The target is shikimate kinase.

Target sequence: MRAIYITGYMGAGKTTIGKALSKELGIDVIDTDQKIEEKQGRVIRDIFAKEGERSFRQYESEMLCSLPTKDVIITTGGGIVERIENREWMKENGTVVYLYCDPYVIADRLHEDITRPLFQKENVEAFVAKFEERRAFYEEAVIQIDTTNKSIQEVTEEILRRINS

Starting binder sequence: MKNMTKEELIARISAGLDNMKLIGGELDKSEMYDFVSKVLEGNEDGEIVKEVKEKMFDKVEELMAIAEKAAEAKAAQ

Here is the predicted structure of the unmutated complex.
Amino acid sequence: MRAIYITGYMGAGKTTIGKALSKELGIDVIDTDQKIEEKQGRVIRDIFAKEGERSFRQYESEMLCSLPTKDVIITTGGGIVERIENREWMKENGTVVYLYCDPYVIADRLHEDITRPLFQKENVEAFVAKFEERRAFYEEAVIQIDTTNKSIQEVTEEILRRINS
Amino acid sequence: MKNMTKEELIARISAGLDNMKLIGGELDKSEMYDFVSKVLEGNEDGEIVKEVKEKMFDKVEELMAIAEKAAEAKAAQ
């Protein structure tokens, strides 16, 4: 079985779904952020603090290309799709599964729980704008799953159907 | 809006991080560090940027620990 790459913006449930698929398929799950930390011998916080985003993205690409390409589920950071090399690698070496969750639907659910005087609409807009900048890159995935208002089981079963079709 | 005070930056970034946790439910560590860095990009006061970045990176770690604990509790059910 070729690798299964799970992509999606922050909040789409990549880790949870990766673990559920691992259990159903009986294959390992590897998280790229965790593997970057292991290989670098330091936490991602230190990479961002001392070297910045550009260095992190380079390490991310190098890590992705070093991982197994068979009998594995690979959960990726939300920004991994920004580099064309990463997108091409994933398409060539496995099945890409994009988990989409509507950022505005989630934001509407939070309005009652966010009563802090410092809450700013601008933070929600920035969050959504970052998603929109990446949307076309995520949508290159062969399998695209809308996770909005779906359970982990519903999403997992849909992925399994699409992979086996 | 140009440079913000330290207190204004902390408040804005903290609210953004809390919102990411609430919206997403599941946290992406590298994305949270990226968000902090992006908000600070426009600030010209290097000392404020350094201090705020370190404080907000601490908050990211705190939120990640909460998310991990919640995930463990859910898996035990």
């Amino acid at each position: 079985m070729r690798a299964i790459y799970i992509t999606g913006y922050m909040g789409a449930g990549k880790t949870t779904i990766g673990k559920a698929l691992s259990k159903e398929l009986g294959i390992d799950v590897i998280d790229t952020d965790q593997k970057i930390e292991e290989k670098q011998g330091r936490v991602i916080r230190d990479i961002f603090a001392k070297e910045g985003e550009r260095s992190f993205r380079q390490y991310e690409s190098e890590m992705l290309c070093s991982l197994p390409t068979k009998d594995v589920i690979i959960t990726t950071g939300g920004g991994i799709v920004e580099r064309i090399e990463n997108r091409e690698w994933m398409k060539e070496n496995g099945t890409v599964v994009y988990l989409y969750c509507d950022p505005y639907v989630i934001a509407d659910r939070l309005h009652e729980d966010i009563t802090r005087p410092l809450f700013q609409k601008e933070n929600v807009e920035a969050f959504v704008a970052k998603f929109e900048e990446r949307r076309a890159f995520y949508e290159e995935a062969v399998i695209q799953i809308d996770t909005t208002n779906k359970s982990i089981q519903e999403v997992t079963e849909e992925i399994l159907r699409r992979i086996n079709s | 809006m140009k440079n913000m005070t330290k207190e204004e930056l902390i408040a804005r970034i903290s609210a953004g991080l809390d919102n990411m946790k609430l919206i997403g439910g599941e946290l992406d560590k590298s994305e949270m560090y990226d968000f902090v860095s992006k908000v600070l990009e426009g600030n010209e006061d290097g000392e404020i940027v350094k201090e705020v970045k370190e404080k907000m990176f601490d908050k990211v770690e705190e939120l990640m620990a909460i998310a991990e604990k919640a995930a463990e509790a859910k898996a035990a059910q």

Every structure and binding outcome here comes from computation, and none has been measured.

What do p.Met32Phe and p.Asp58Glu, in the binder's second and third helices, do to the strength of the complex? Prediction: they weaken it. Neither this candidate nor the starting design settles into a reliable pose, so the comparison is uncertain and no contacts explain it. The start remains the parent sequence.

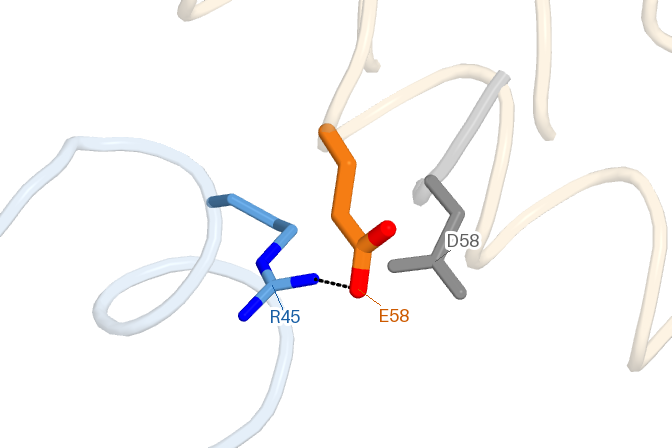
The p.Asp58Glu swap with target Arg45; close-ups show old side chains in gray, new ones in orange and target residues in blue. Each close-up shows one of several predicted models, with close polar atoms joined by dashes; a bond that most other predictions lack is treated as absent in the text.

Should p.Asn19Phe with p.Ile23Val be considered a gain-of-binding variant? Prediction: yes, it gains binding. A credible pose appears, with first-helix Phe19 against target Leu110, Phe119 and Phe127, and Val23 against target Met10, Ile106, Leu110 and Phe127. Nonpolar side chains plausibly suit this greasy patch, though neither swap can be credited alone. Both enter the parent sequence.

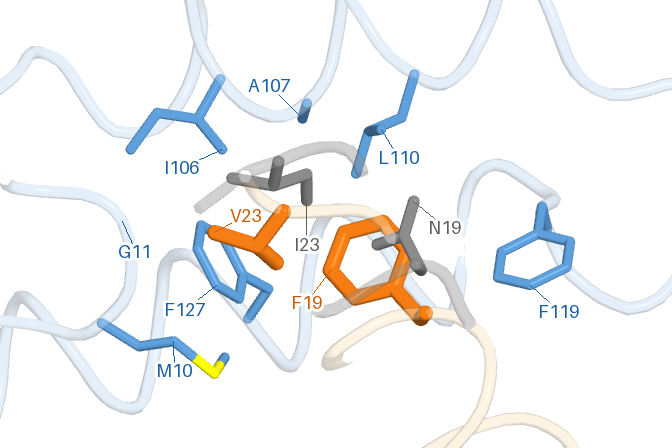
The p.Asn19Phe and p.Ile23Val swaps with target Met10, Ile106, Leu110, Phe119 and Phe127.

Could p.Ala15Lys and p.Glu31Gln cost the binder some of its grip? Prediction: yes, the grip loosens sharply, and the pose becomes unreliable. In the parent sequence, Ala15 grazes target Leu118 and Asn123, while second-helix Glu31 forms salt bridges with target Arg57 and Arg134. Lost charge, added bulk or both could be responsible. Neither swap stays.

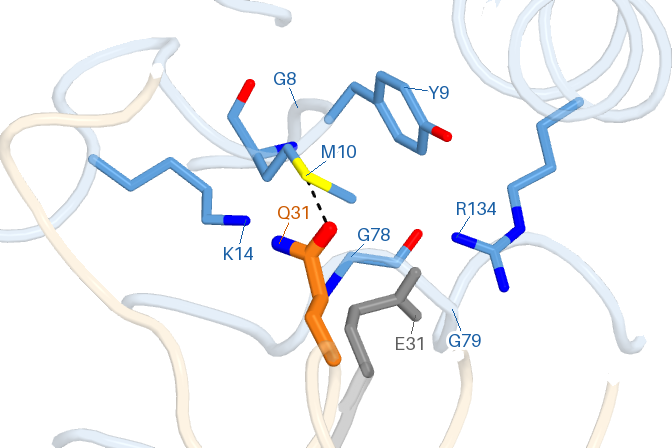
The p.Glu31Gln swap with target Gly78, Gly79 and Arg134.

Does p.Lys38Pro favour binding or disfavour it? Prediction: it disfavours it, and is dropped. The binder's Lys38 pairs with target Glu53, but the candidate has no dependable pose. Proline removes that charge and, lacking an amide hydrogen, probably disturbs the second helix.

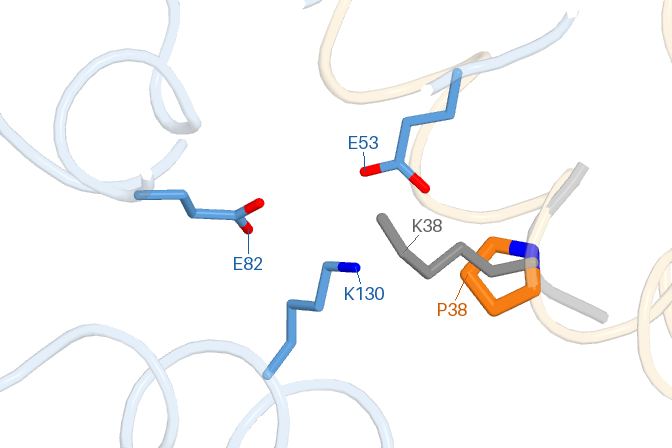
The p.Lys38Pro swap with target Glu53, Glu82 and Lys130.

What's the likely effect of p.Asp34Ser? Prediction: likely a gain in binding. In the second helix, Asp34 forms a salt bridge with target Arg57 but lies near the acidic Glu53 and Glu82. Serine still touches target Phe48 and now hydrogen-bonds to Glu53. Relief from repulsion seems to outweigh the lost bridge, and the swap is kept.

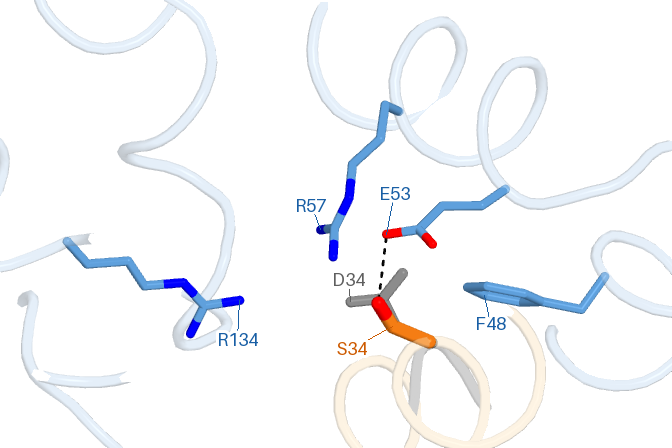
The p.Asp34Ser swap with target Phe48, Glu53 and Arg57.

What does p.Leu22Ser do to the strength of the complex? Prediction: it strengthens it. First-helix Leu22 touches target Leu110 and Phe119, whereas serine reaches only Leu110, which the binder's Phe19 now also contacts. The smaller residue may let its neighbour settle, though the contacts give no firm explanation. Ser22 is carried forward.

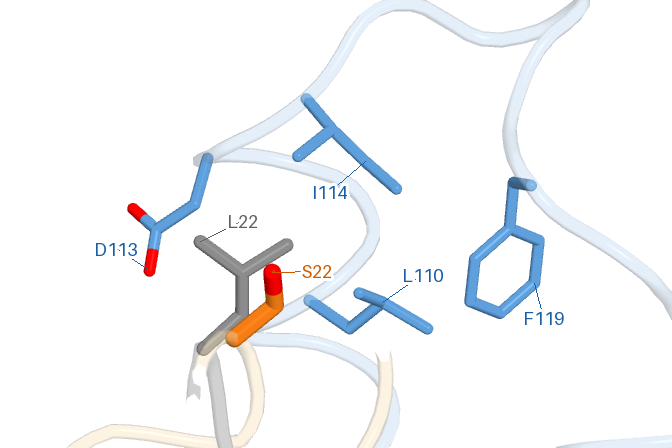
The p.Leu22Ser swap with target Leu110 and Phe119.

Should p.Ala15Met with p.Glu31Arg be considered a gain-of-binding variant? Prediction: no, it loses much binding, along with any trustworthy pose. A positive side chain replaces the glutamate that bridges target Arg57 and Arg134, inviting repulsion. Yet binder position 15, beside target Asn123, again grows too, so the causes remain entangled. Both swaps are discarded.

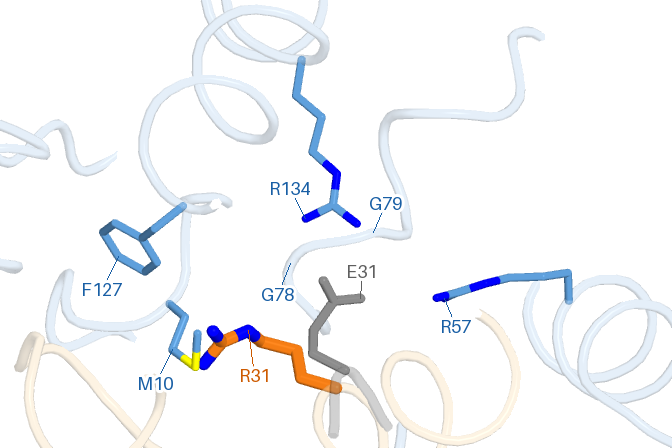
The p.Glu31Arg swap, laid onto the parent sequence's pose, with target Arg57 and Arg134.

Could p.Phe19Pro cost the binder some of its grip? Prediction: yes, a great deal. The binder's Phe19 lies against target Ala107, Leu110, Asn123, Val124 and Phe127. Proline retains only Leu110, and binder Val23 loses target Ile106 and Phe127. Losing the ring and straining the helix probably both matter. Phenylalanine stays.

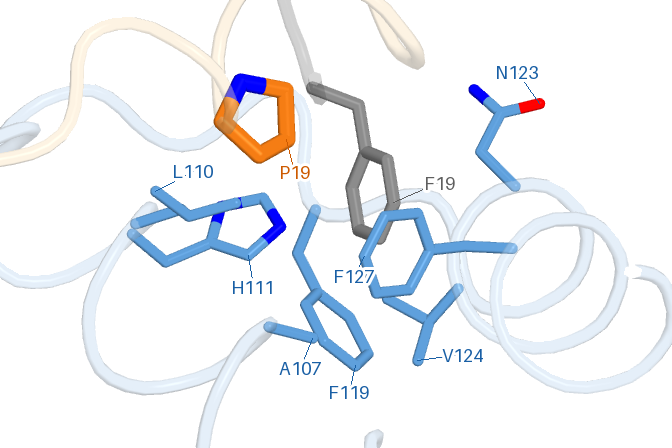
The p.Phe19Pro swap with target Ala107, Leu110, Asn123, Val124 and Phe127.

Does p.Met20Val favour binding or disfavour it? Prediction: it disfavours it. Both side chains rest on target Met10, so the contacts say little about why. Branching close to the backbone may make valine a poorer fit in the first helix. The parent sequence keeps methionine.

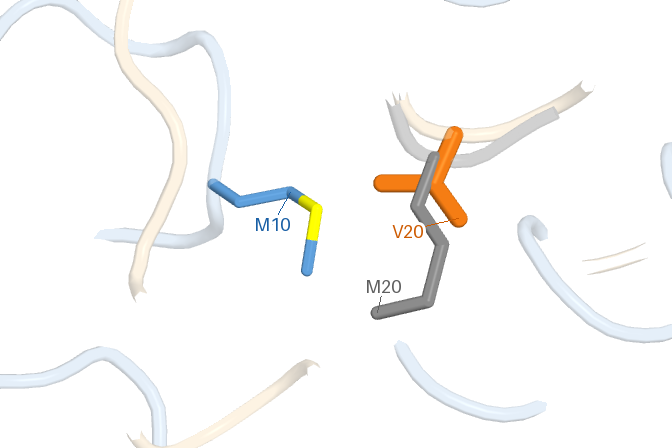
The p.Met20Val swap with target Met10.

What's the likely effect of p.Phe57Glu? Prediction: likely a large loss in binding. From the binder's third helix, Phe57 covers target Arg45, Phe48 and Ala49, while glutamate touches only Arg45. Even beside an arginine, an acid seems a poor substitute for a broad nonpolar ring. The swap is rejected.

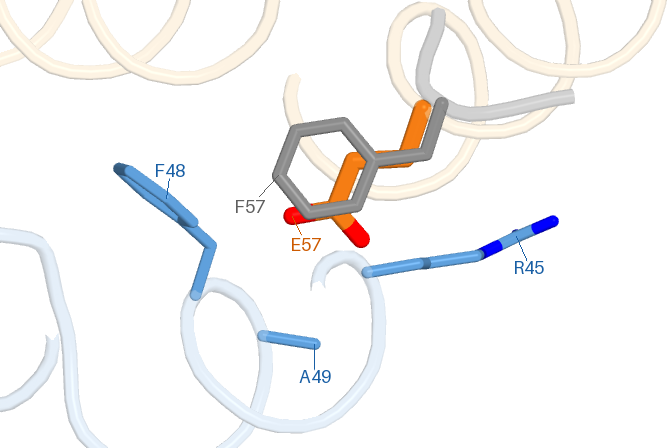
The p.Phe57Glu swap with target Arg45, Phe48 and Ala49.

What do p.Met20Trp and p.Glu26Leu do to the strength of the complex? Prediction: they weaken it greatly. Tryptophan keeps target Met10 and adds Phe127. In the binder's loop, however, Glu26 hydrogen-bonds to the backbone of target Lys14, Thr15 and Thr16, and leucine makes no lasting contact. That lost network is the likelier cause, though tryptophan's bulk may contribute. Neither swap is kept.

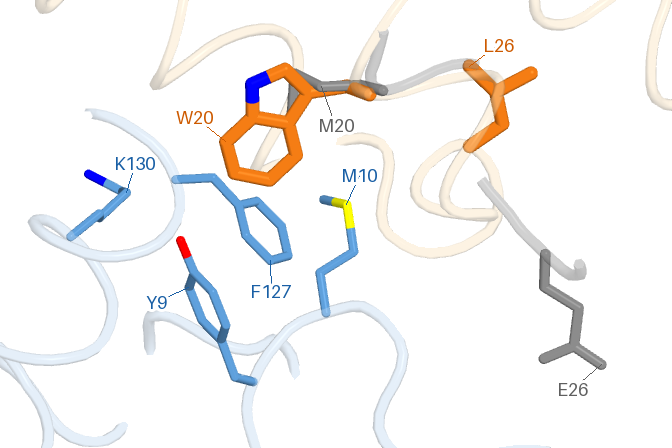
The p.Met20Trp and p.Glu26Leu candidate, with the old binder laid onto the new pose, and target Met10 and Phe127.

Should p.Asp58Asn be considered a gain-of-binding variant? Prediction: no, binding is about neutral. The third-helix salt bridge to target Arg45 becomes a hydrogen bond, suggesting that a polar partner suffices here. The parent sequence is unchanged.

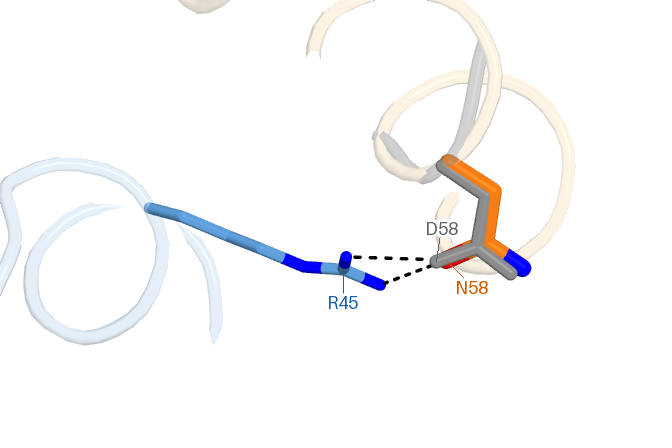
The p.Asp58Asn swap with target Arg45.

Could p.Glu54Trp cost the binder some of its grip? Prediction: yes, the grip loosens. This third-helix position trades a backbone hydrogen bond with target Arg45 for packing against Arg45 and Ala49, while binder Phe19 slips off target Leu110. The large ring may shift the binder, but the cause is unclear. Glu54 remains.

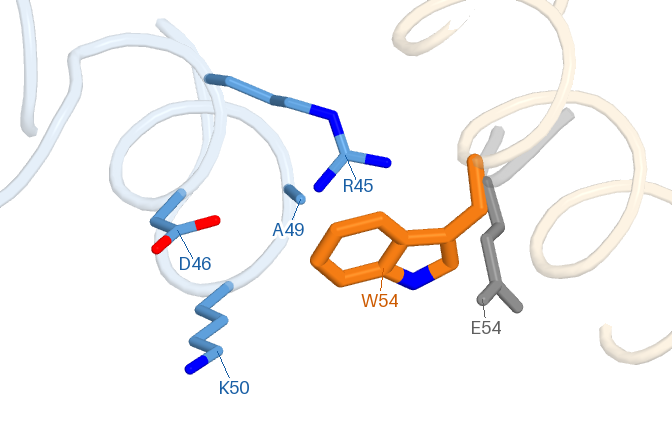
The p.Glu54Trp swap with target Arg45 and Ala49.

Does p.Ala15Ser favour binding or disfavour it? Prediction: it favours it. Where alanine only brushes target Asn123, serine hydrogen-bonds to it and to the Leu118 backbone, and packs against Phe119. Binder Arg12 also gains a hydrogen bond to Asn123. A small hydroxyl apparently suits this spot, and Ser15 joins the parent sequence.

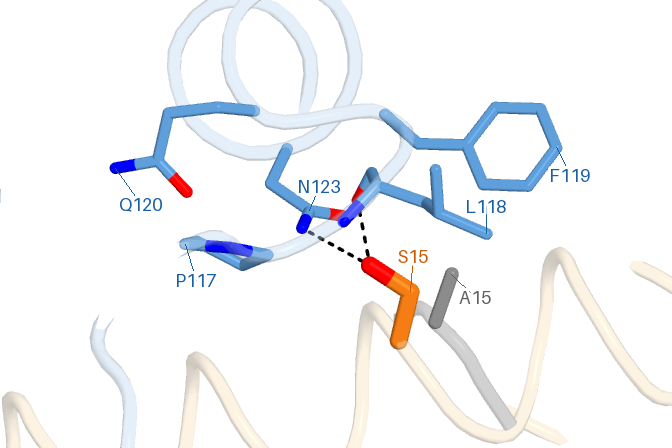
The p.Ala15Ser swap with target Leu118, Phe119 and Asn123.

What's the likely effect of p.Gly24Ala with p.Met64Leu? Prediction: likely a gain in binding. Gly24 skims target Met10 and Gly11, whereas alanine packs against Met10 and may steady the first helix. Third-helix position 64 makes no persistent target contact with either residue. Ala24 offers the readier explanation, but is not tested alone. Both swaps are adopted.

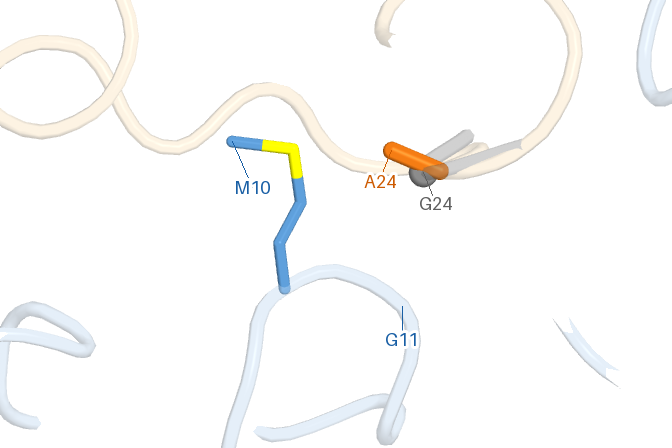
The p.Gly24Ala swap with target Met10 and Gly11.

What does p.Lys21Asp do to the strength of the complex? Prediction: nothing notable. Neither residue at this first-helix position holds a steady contact with the target, which probably explains why reversing the charge matters so little. Lysine is retained.

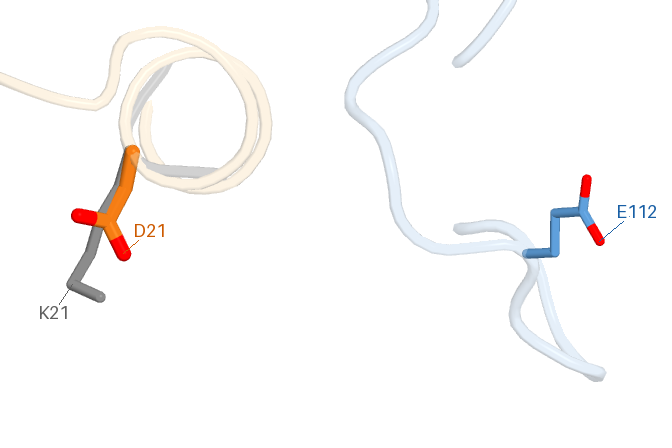
The p.Lys21Asp swap with target Glu112.

Should p.Phe19Tyr with p.Glu26Gln be considered a gain-of-binding variant? Prediction: no, it loses binding. Tyrosine exchanges target Ala107 for Leu118, and binder Arg12 and Ser15 lose contact with target Phe119. Glutamine keeps a hydrogen bond to target Thr16 but gives up those to the backbone of Lys14 through Thr16, a site that seems to prefer a negative charge. Either swap could be responsible, and both are left behind.

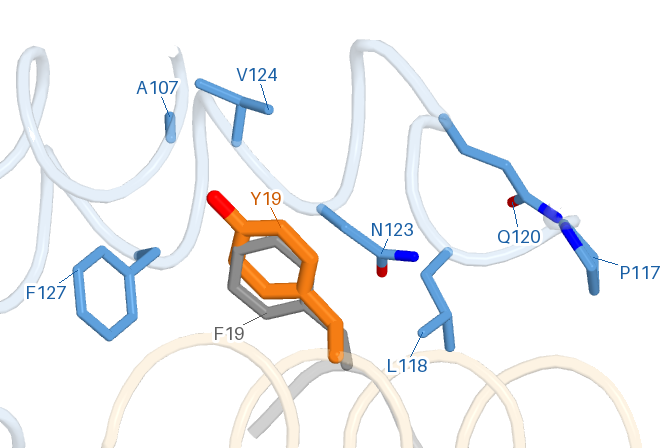
The p.Phe19Tyr swap with target Ala107, Leu118, Asn123, Val124 and Phe127.

Could p.Gly16Asn cost the binder some of its grip? Prediction: yes, the grip loosens. Asparagine, like glycine, hardly reaches target Asn123, but binder Arg12 and Ser15 each lose a hydrogen bond to it. The added side chain may nudge the first helix out of place. Glycine stays.

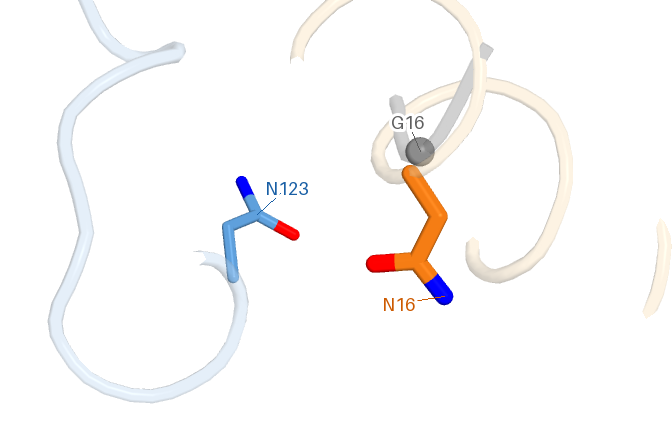
The p.Gly16Asn swap with target Asn123.

The best design overall carries p.Ala15Ser, p.Asn19Phe, p.Leu22Ser, p.Ile23Val, p.Gly24Ala, p.Asp34Ser and p.Met64Leu. It is predicted to bind far better than the start, with a confidently modelled interface.

Final binder sequence: MKNMTKEELIARISSGLDFMKSVAGELDKSEMYSFVSKVLEGNEDGEIVKEVKEKMFDKVEELLAIAEKAAEAKAAQ

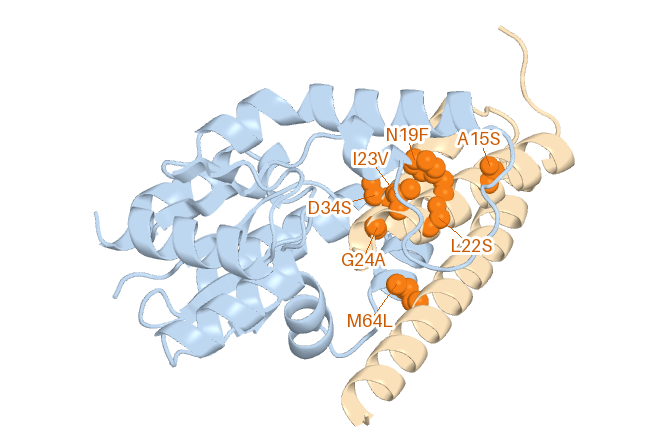
The final complex, with the target pale blue, the binder pale orange and side chains that differ from the start as orange spheres.

So what does this target want? The predictions favour nonpolar packing from the binder's first helix: Phe19 and Val23 on the patch around target Ala107 and Phe127, with Met20 and Ala24 on target Met10. On the third helix, they favour aromatic Phe57 over target Arg45, Phe48 and Ala49.

The polar contacts they favour are Glu26 at the backbone of target Lys14 through Thr16, and Glu31 between target Arg57 and Arg134, although neither acid is changed in isolation. Target Glu53 is best met by the binder's neutral Ser34 and positive Lys38. Small residues are preferred at binder positions 15, 16 and 22, with the Ser15 hydroxyl near target Asn123, while positions 21 and 58 tolerate some change.

The predictions argue against proline in the contacting helices, an acid at binder position 34 or 57, valine at 20, tryptophan at 54, and candidates that strip the negative charge from 26 or 31.